Designing a minibinder against a DUF2480 family protein

A lone aspartate stands out among the hydrophobic residues and lysines that dominate one looped site on the target, a DUF2480 family protein from a Saprospirales bacterium.

Target sequence: MNTEKTLVNKVAASGLITIDLENFYPKEEWVELDIAEFLFKGLIVKEADFREKVSQKDWSQYAGKHLRIFCSADAIIPPWAYMLISKHAHEQVYSIGFGSKEKLIEKLMLKNMEQHLMDNDYRDKRILIKGCSTVKTPEEVYFAITAALLPICKSLMYGEACSNVPIYKQPIRRKVKN

Starting binder, a helical design of 76 residues: GAEAERRRKQRKLRAKAETMGLKDVKFLERLYEEELRKLRAAGKGMEAEIALREMQLEVTRQVIAEKEANGETVDQ

Structure prediction before any mutation:
């Protein structure tokens, strides 16, 4: 092993800030709710019937969990019905969403990434993006984090500190002498 | 197959709609009609969903006709 190359790599790596995308992966337990249970005869959202069933449900069973909403029935669900479910679940659940688990994971990772970027100042920083090691990173997360960092970072790379792919480097700006 | 699945969905819908009062089945008809209008306006790639809603509307109308022929009214 070349000692000078290894030392130079360690010094360069010590200047990098790593953002590990796996840290944005939702960590809470998943549970599912089939809203067909709230349908009159399994076919119709009847407002009074639907409200009663939703109000009588024990929402505390979903406390602190990611709640995936789906509908197994080929029924037409009015938009306010989703709002009512969301209202009742809001104080209990960690998150709530409708659709596939894959879509909800993507949405949550994007939300967690946005919160992380609000909580941390990456302006003029050298940044290394590390993909999820134990799960598949949704492709949209790479597009979103790149778009968020390009306007403010000094440089952006993908991979590991010692084995990376450069994505962007801020142009060098020279001082204007008066 | 796809034909067997469609027949299963038809039977399930008919059985459920038959247990409903005429008022509720007519409400269901209006829901399918409105959804079809929206899907047809959206157009591209909606053919499978349009076919599903067309089947549902057809079955619903048959149930309405049967209930009306048997003397049911929306107040029952």
């Amino acid at each position: 092993m070349n000692t000078e190359k290894t030392l130079v790599n360690k010094v360069a790596a010590s200047g990098l800030i790593t953002i590990d995308l796996e840290n944005f992966y939702p960590k809470e337990e998943w549970v599912e709710l089939d809203i067909a249970e709230f349908l009159f005869k399994g076919l119709i959202v009847k407002e009074a019937d639907f409200r009663e069933k939703v109000s009588q449900k024990d929402w505390s069973q979903y406390a602190g969990k990611h709640l995936r909403i789906f509908c197994s029935a080929d029924a037409i669900i009015p938009p306010w019905a989703y709002m009512l479910i969301s209202k009742h679940a809001h104080e209990q659940v960690y998150s709530i969403g409708f659709g596939s688990k894959e879509k909800l994971i993507e949405k949550l990772m994007l939300k967690n990434m946005e919160q992380h970027l609000m909580d941390n100042d990456y302006r003029d920083k050298r940044i290394l993006i590390k993909g999820c090691s134990t799960v598949k990173t949704p492709e949209e997360v790479y597009f979103a984090i790149t778009a968020a960092l390009l306007p403010i970072c000094k440089s952006l790379m993908y991979g590991e500190a010692c084995s990376n792919v450069p994505i962007y480097k801020q142009p060098i700006r020279r001082k204007v002498k008066n | 197959g796809a034909e067997a699945e469609r027949r299963r969905k038809q039977r399930k819908l008919r059985a459920k709609a038959e247990t409903m009062g005429l008022k509720d089945v007519k409400f269901l008809e209006r829901l399918y009609e409105e959804e079809l209008r929206k899907l047809r306006a959206a157009g591209k790639g909606m053919e499978a969903e349009i076919a599903l809603r067309e089947m549902q509307l057809e079955v619903t109308r048959q149930v309405i006709a049967e209930k009306e022929a048997n003397g049911e009214t929306v107040d029952q």

Every structure here, and every verdict on whether a mutation helps, harms or spares binding, comes from computation rather than measurement. Each mutant is made from the best binder so far, the incumbent, and compared with it.

1. Leucine goes in place of Glu35, a residue of the binder's second helix that rests against target Ile76. The mutant scores far below the starting design. No reliable bound arrangement emerges, so the contacts cannot explain why a hydrophobic side chain fares so poorly beside an isoleucine.

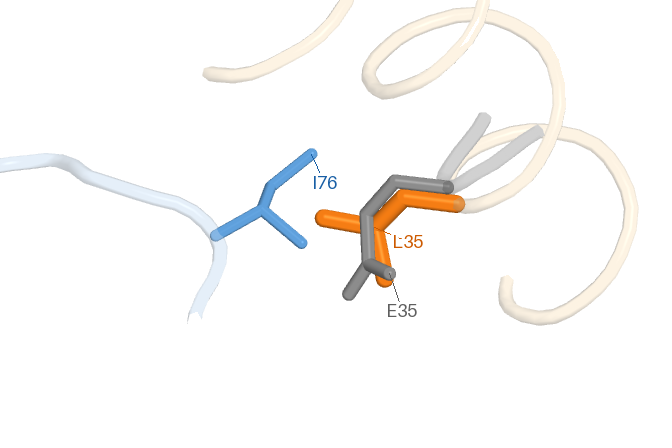
Leucine in place of binder Glu35 near target Ile76, with the old side chain gray, the new one orange and the target blue. Dashes in these pictures mark polar contacts in a single prediction; some don't hold up in repeat predictions, and the text doesn't count them.

2. This mutant has serine in place of Asp24, which forms a salt bridge from the second helix to target Lys46. The predicted effect is negative. Serine only grazes target Ile44 and Lys46, and the loss of the charge pair probably accounts for the decline.

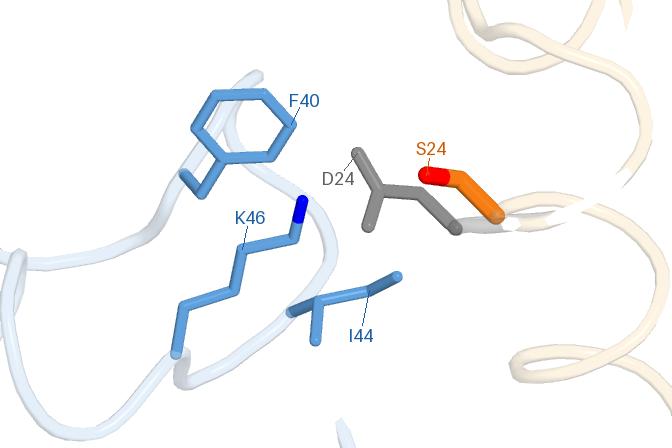
Serine in place of binder Asp24, with target Phe40, Ile44 and Lys46.

3. On the third helix, alanine goes in place of Arg53, which hydrogen-bonds to the backbone of target Asp74. The mutation is predicted to improve binding, and the mutant becomes the incumbent. Ala53 just brushes target Ile76, and the binder shifts. Binder Arg8 takes over from Lys9 in a salt bridge with target Asp74, and binder Asp24 gains one with target Lys41. Meanwhile, binder Met20 loses its packing against target Lys41 and Ile44, and binder Glu5 approaches the like charge of Asp74. Removing the long arginine may permit a better overall fit despite these costs.

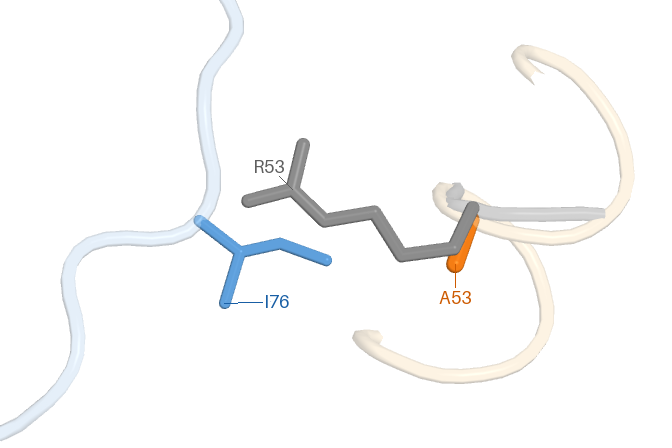
Alanine in place of binder Arg53 near target Ile76, with the old binder overlaid on the new pose.

4. Isoleucine is tried in place of Leu28, which now lies against target Leu43. The modelled interaction is essentially unchanged, and the incumbent stays. Ile28 reaches target Phe40, Lys41 and Leu43, so touching more residues need not bring an advantage.

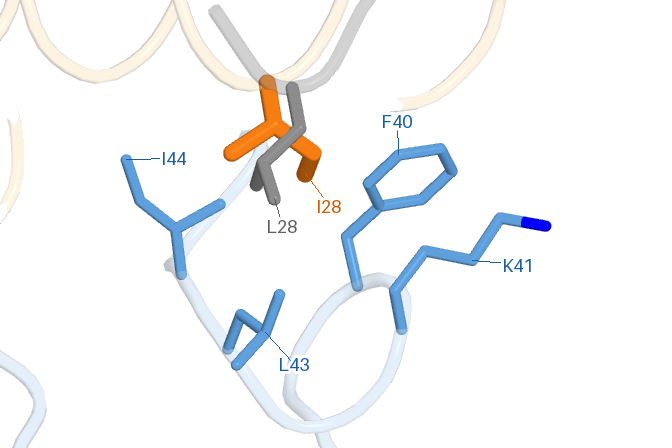
Isoleucine in place of binder Leu28, with target Phe40, Lys41, Leu43 and Ile44.

5. Two mutations come together: isoleucine in place of Leu13, a first-helix contact of target Leu43, and asparagine in place of Asp24, the salt-bridge partner of target Lys41. The pair is predicted to destabilize the complex greatly, and the binder's placement becomes uncertain. Asparagine lacks the charge, while isoleucine branches near the backbone and suits helices less well than leucine. Either could be responsible.

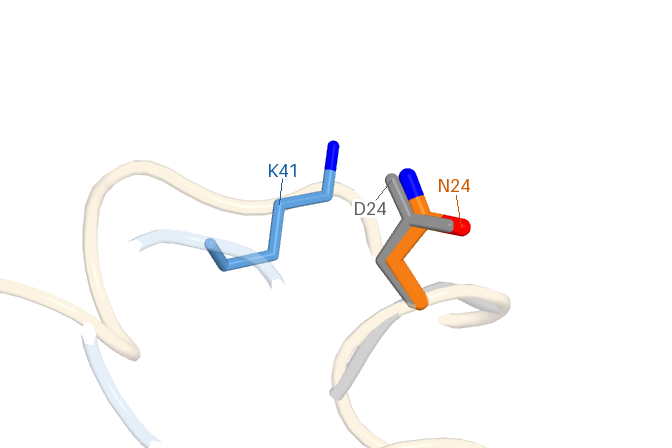
Asparagine in place of binder Asp24 near target Lys41, with the mutant overlaid on the incumbent's pose.

6. Glutamate goes in place of Tyr32, which leans on target Ile44 from the second helix. The modelled interaction gets much weaker. Glu32 still meets Ile44, and binder Leu28 now does too, but a charged side chain is probably a poor substitute for an aromatic ring over this hydrophobic surface.

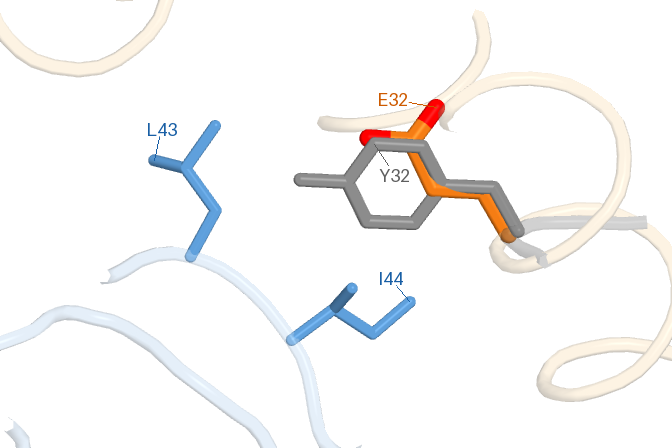
Glutamate in place of binder Tyr32, with target Leu43 and Ile44.

7. Arginine appears both in place of Ala41, which has no consistent target contact, and in place of Ala53, which skims target Ile76. This mutant scores below the incumbent. Arg41 finds no lasting partner, while Arg53 touches Ile76 and restores the hydrogen bond to the backbone of target Asp74. The binder shifts, reversing the salt-bridge and Met20 changes of mutant 3. That points to Arg53 as the cause, although Arg41 may contribute.

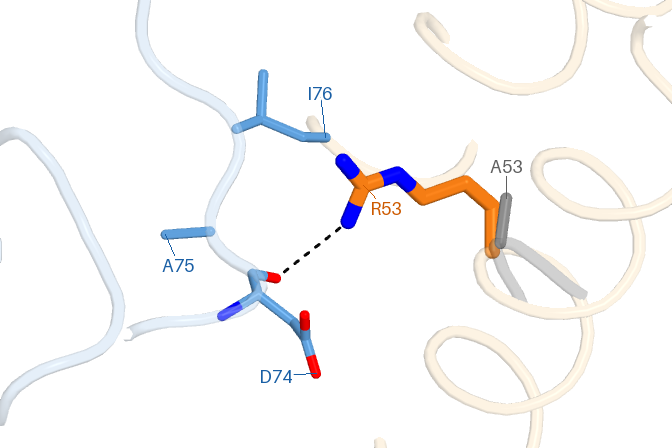
Arginine in place of binder Ala53 near target Asp74, Ala75 and Ile76, with the old binder overlaid on the new pose.

8. Here glutamine stands in place of Lys9, which lies against target Asp74, and leucine in place of Gln56, which hydrogen-bonds to that residue's backbone. The predicted effect is strongly negative, with no dependable model of the complex. Leucine's side chain cannot make the hydrogen bond, and glutamine removes a positive charge beside the aspartate. Both losses may matter.

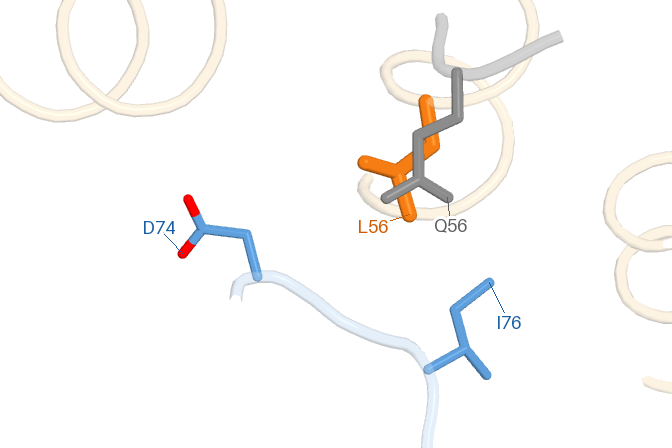
Leucine in place of binder Gln56, with target Asp74 and Ile76.

9. The first helix receives arginine in place of Lys16, which contacts target Lys41 and Leu43. The mutant scores about level with the incumbent and is not kept. Arg16 retains the Leu43 contact and hydrogen-bonds to the backbone of Lys41, which binder Met20 and Asp24 also press against. Either long, positive side chain seems to serve here.

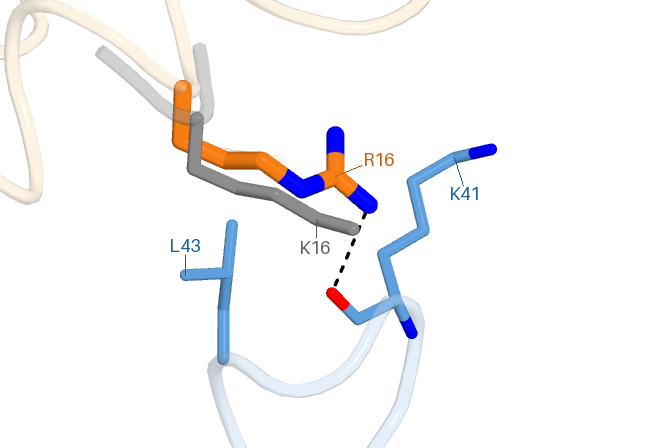
Arginine in place of binder Lys16, with target Lys41 and Leu43.

10. Glutamine goes in place of Leu52, which sits against target Ile76, and glutamate in place of Ala53, which scarcely reaches it. Together they are predicted to impair binding severely. Gln52 hydrogen-bonds to the backbone of target Asp74, and Glu53 meets Ile76, but binder Glu35 loses its contact there. The new bond probably cannot repay the loss of hydrophobic cover around the isoleucine.

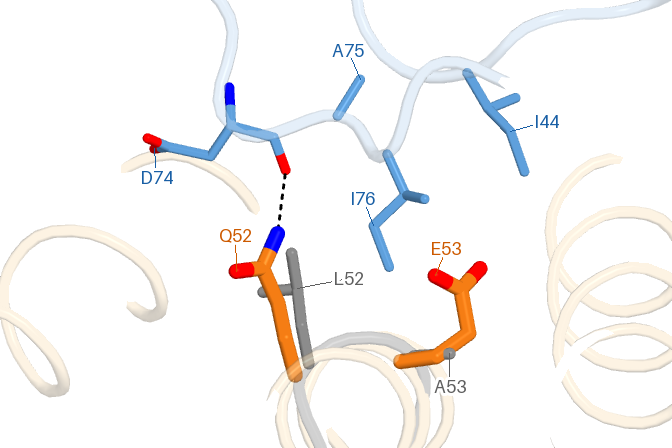
Glutamine and glutamate in place of binder Leu52 and Ala53, with target Ile44, Asp74, Ala75 and Ile76.

11. This mutant carries leucine in place of Met20, a loop residue in slight contact with target Lys41 and Leu43, and glutamate in place of Phe27, which rests on target Phe40 and Lys46. The pair is predicted to stabilize the complex, and both mutations join Ala53 in the new incumbent. Leu20 settles against Lys41, while Glu27 keeps the Phe40 contact and forms a salt bridge with Lys46. Binder Asp24 and Leu28 also close on Phe40, and Asp24 on Lys41. The added charge pair and closer packing are plausible reasons, but neither mutation is tested alone.

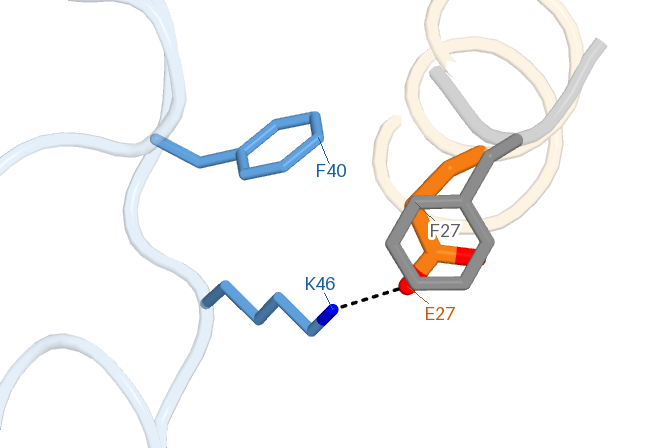
Glutamate in place of binder Phe27, with target Phe40 and Lys46.

12. Arginine is tried in place of Lys12, which lightly touches target Ser72 and Asp74 from the first helix. The predicted effect is neutral, so lysine stays. Arg12 forms a salt bridge with Asp74, but binder Asp24 loses its packing against target Phe40, perhaps offsetting the gain.

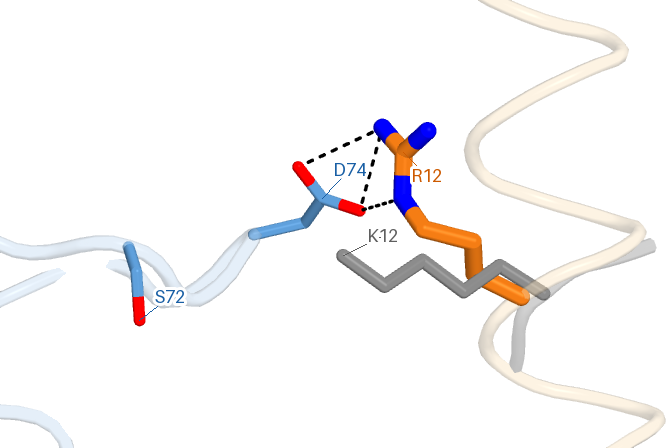
Arginine in place of binder Lys12, with target Ser72 and Asp74.

13. Glutamate goes in place of Leu20, which contacts target Lys41, and asparagine in place of Leu31, which nestles among target Phe40, Ile44 and Lys46. The mutant scores far below the incumbent and cannot be placed reliably. Both mutations make a hydrophobic contact polar, so lost packing at either position is a likely cause.

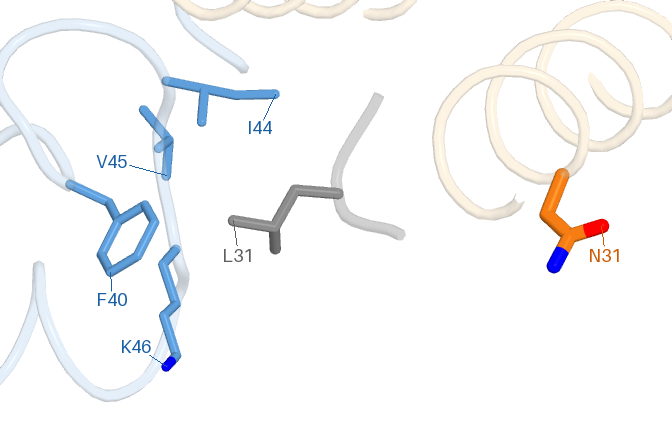
Asparagine in place of binder Leu31 near target Phe40, Ile44, Val45 and Lys46, with the mutant overlaid on the incumbent's pose.

14. Phenylalanine in place of Leu31 changes the same contact with target Phe40, Ile44 and Lys46. The modelled interaction gets far weaker. Of those partners, Phe31 keeps only Ile44. Binder Leu28 trades Phe40 for Ile44, and binder Glu35 loses Ile44. The ring appears too bulky or rigid for this spot, suggesting that shape matters as well as hydrophobicity.

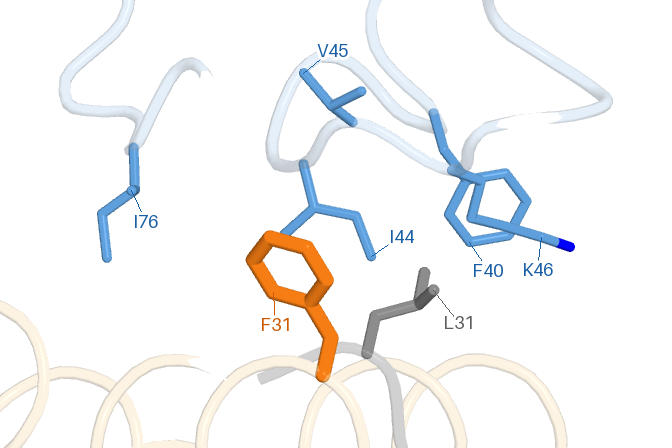
Phenylalanine in place of binder Leu31, with target Phe40, Ile44, Val45, Lys46 and Ile76.

15. Glutamate in place of Lys9, which touches target Asp74, is paired with phenylalanine in place of Leu28, which touches target Phe40 and Leu43. The combination is predicted to impair binding greatly, and it yields no trustworthy contacts. Repulsion between Glu9 and the aspartate, crowding by the larger ring, or both could be at fault.

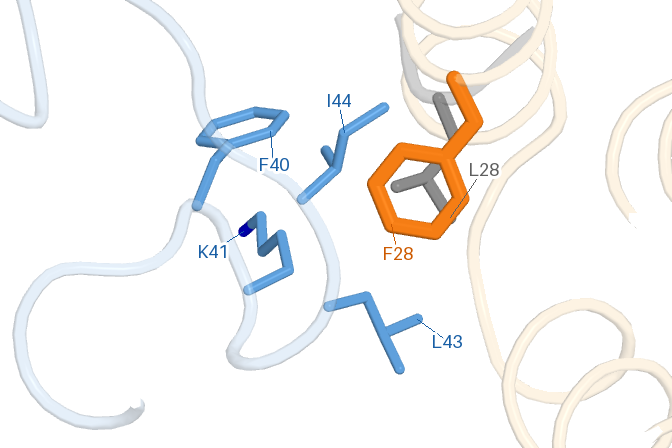
Phenylalanine in place of binder Leu28, with target Phe40, Lys41, Leu43 and Ile44.

16. Proline goes in place of Tyr32, which lies over target Ile44. The predicted effect is large and negative, leaving the binder without a well-defined position. Proline removes the aromatic ring and lacks the backbone hydrogen that helices use for bonding, so it probably distorts the second helix too.

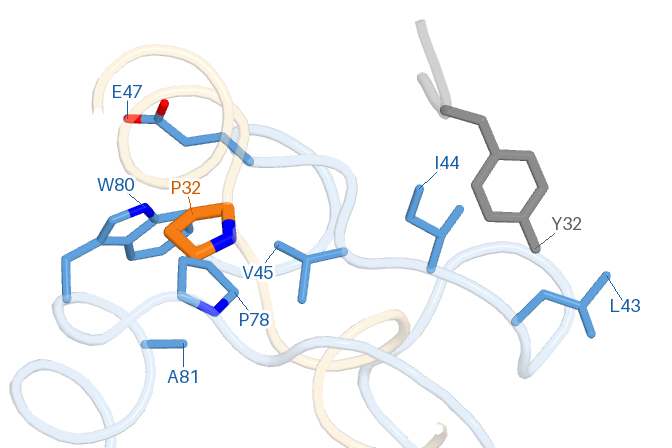
Proline in place of binder Tyr32, with target Leu43, Ile44 and nearby residues, and the mutant overlaid on the incumbent's pose.

The best design overall is mutant 11, which scores far above the start and has a confidently predicted interface. It carries leucine in place of Met20, glutamate in place of Phe27 and alanine in place of Arg53.

Final sequence: GAEAERRRKQRKLRAKAETLGLKDVKELERLYEEELRKLRAAGKGMEAEIALAEMQLEVTRQVIAEKEANGETVDQ

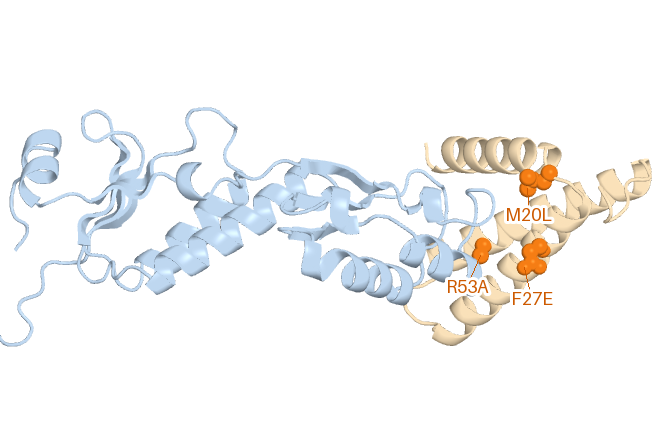
The final complex, with the target pale blue, the binder pale orange and side chains that differ from the start shown as orange spheres.

The predictions favor a binder that covers the target's hydrophobic loop residues with well-fitting side chains. On the binder, that means leucine at 31 against target Phe40 and Ile44, tyrosine at 32 over Ile44, and leucine or isoleucine at 28 beside Phe40 and Leu43. Binder leucines 13, 20 and 52 extend the cover to target Leu43, Lys41 and Ile76 respectively, though the evidence for each comes from paired mutations.

Around this core, the models favor acidic binder residues at 24 and 27 facing target Lys41 and Lys46, and retention of binder Glu35 beside target Ile44 and Ile76. Near target Asp74, they favor keeping the binder's positive Lys9 together with the hydrogen-bonding Gln56. Binder position 53 does better with alanine than arginine, while 12 and 16 accept lysine or arginine. The changes to avoid are an aromatic ring at 31, glutamate or proline at 32, leucine at 35, loss of the charge at 24 and, probably, polar replacements for the interface leucines.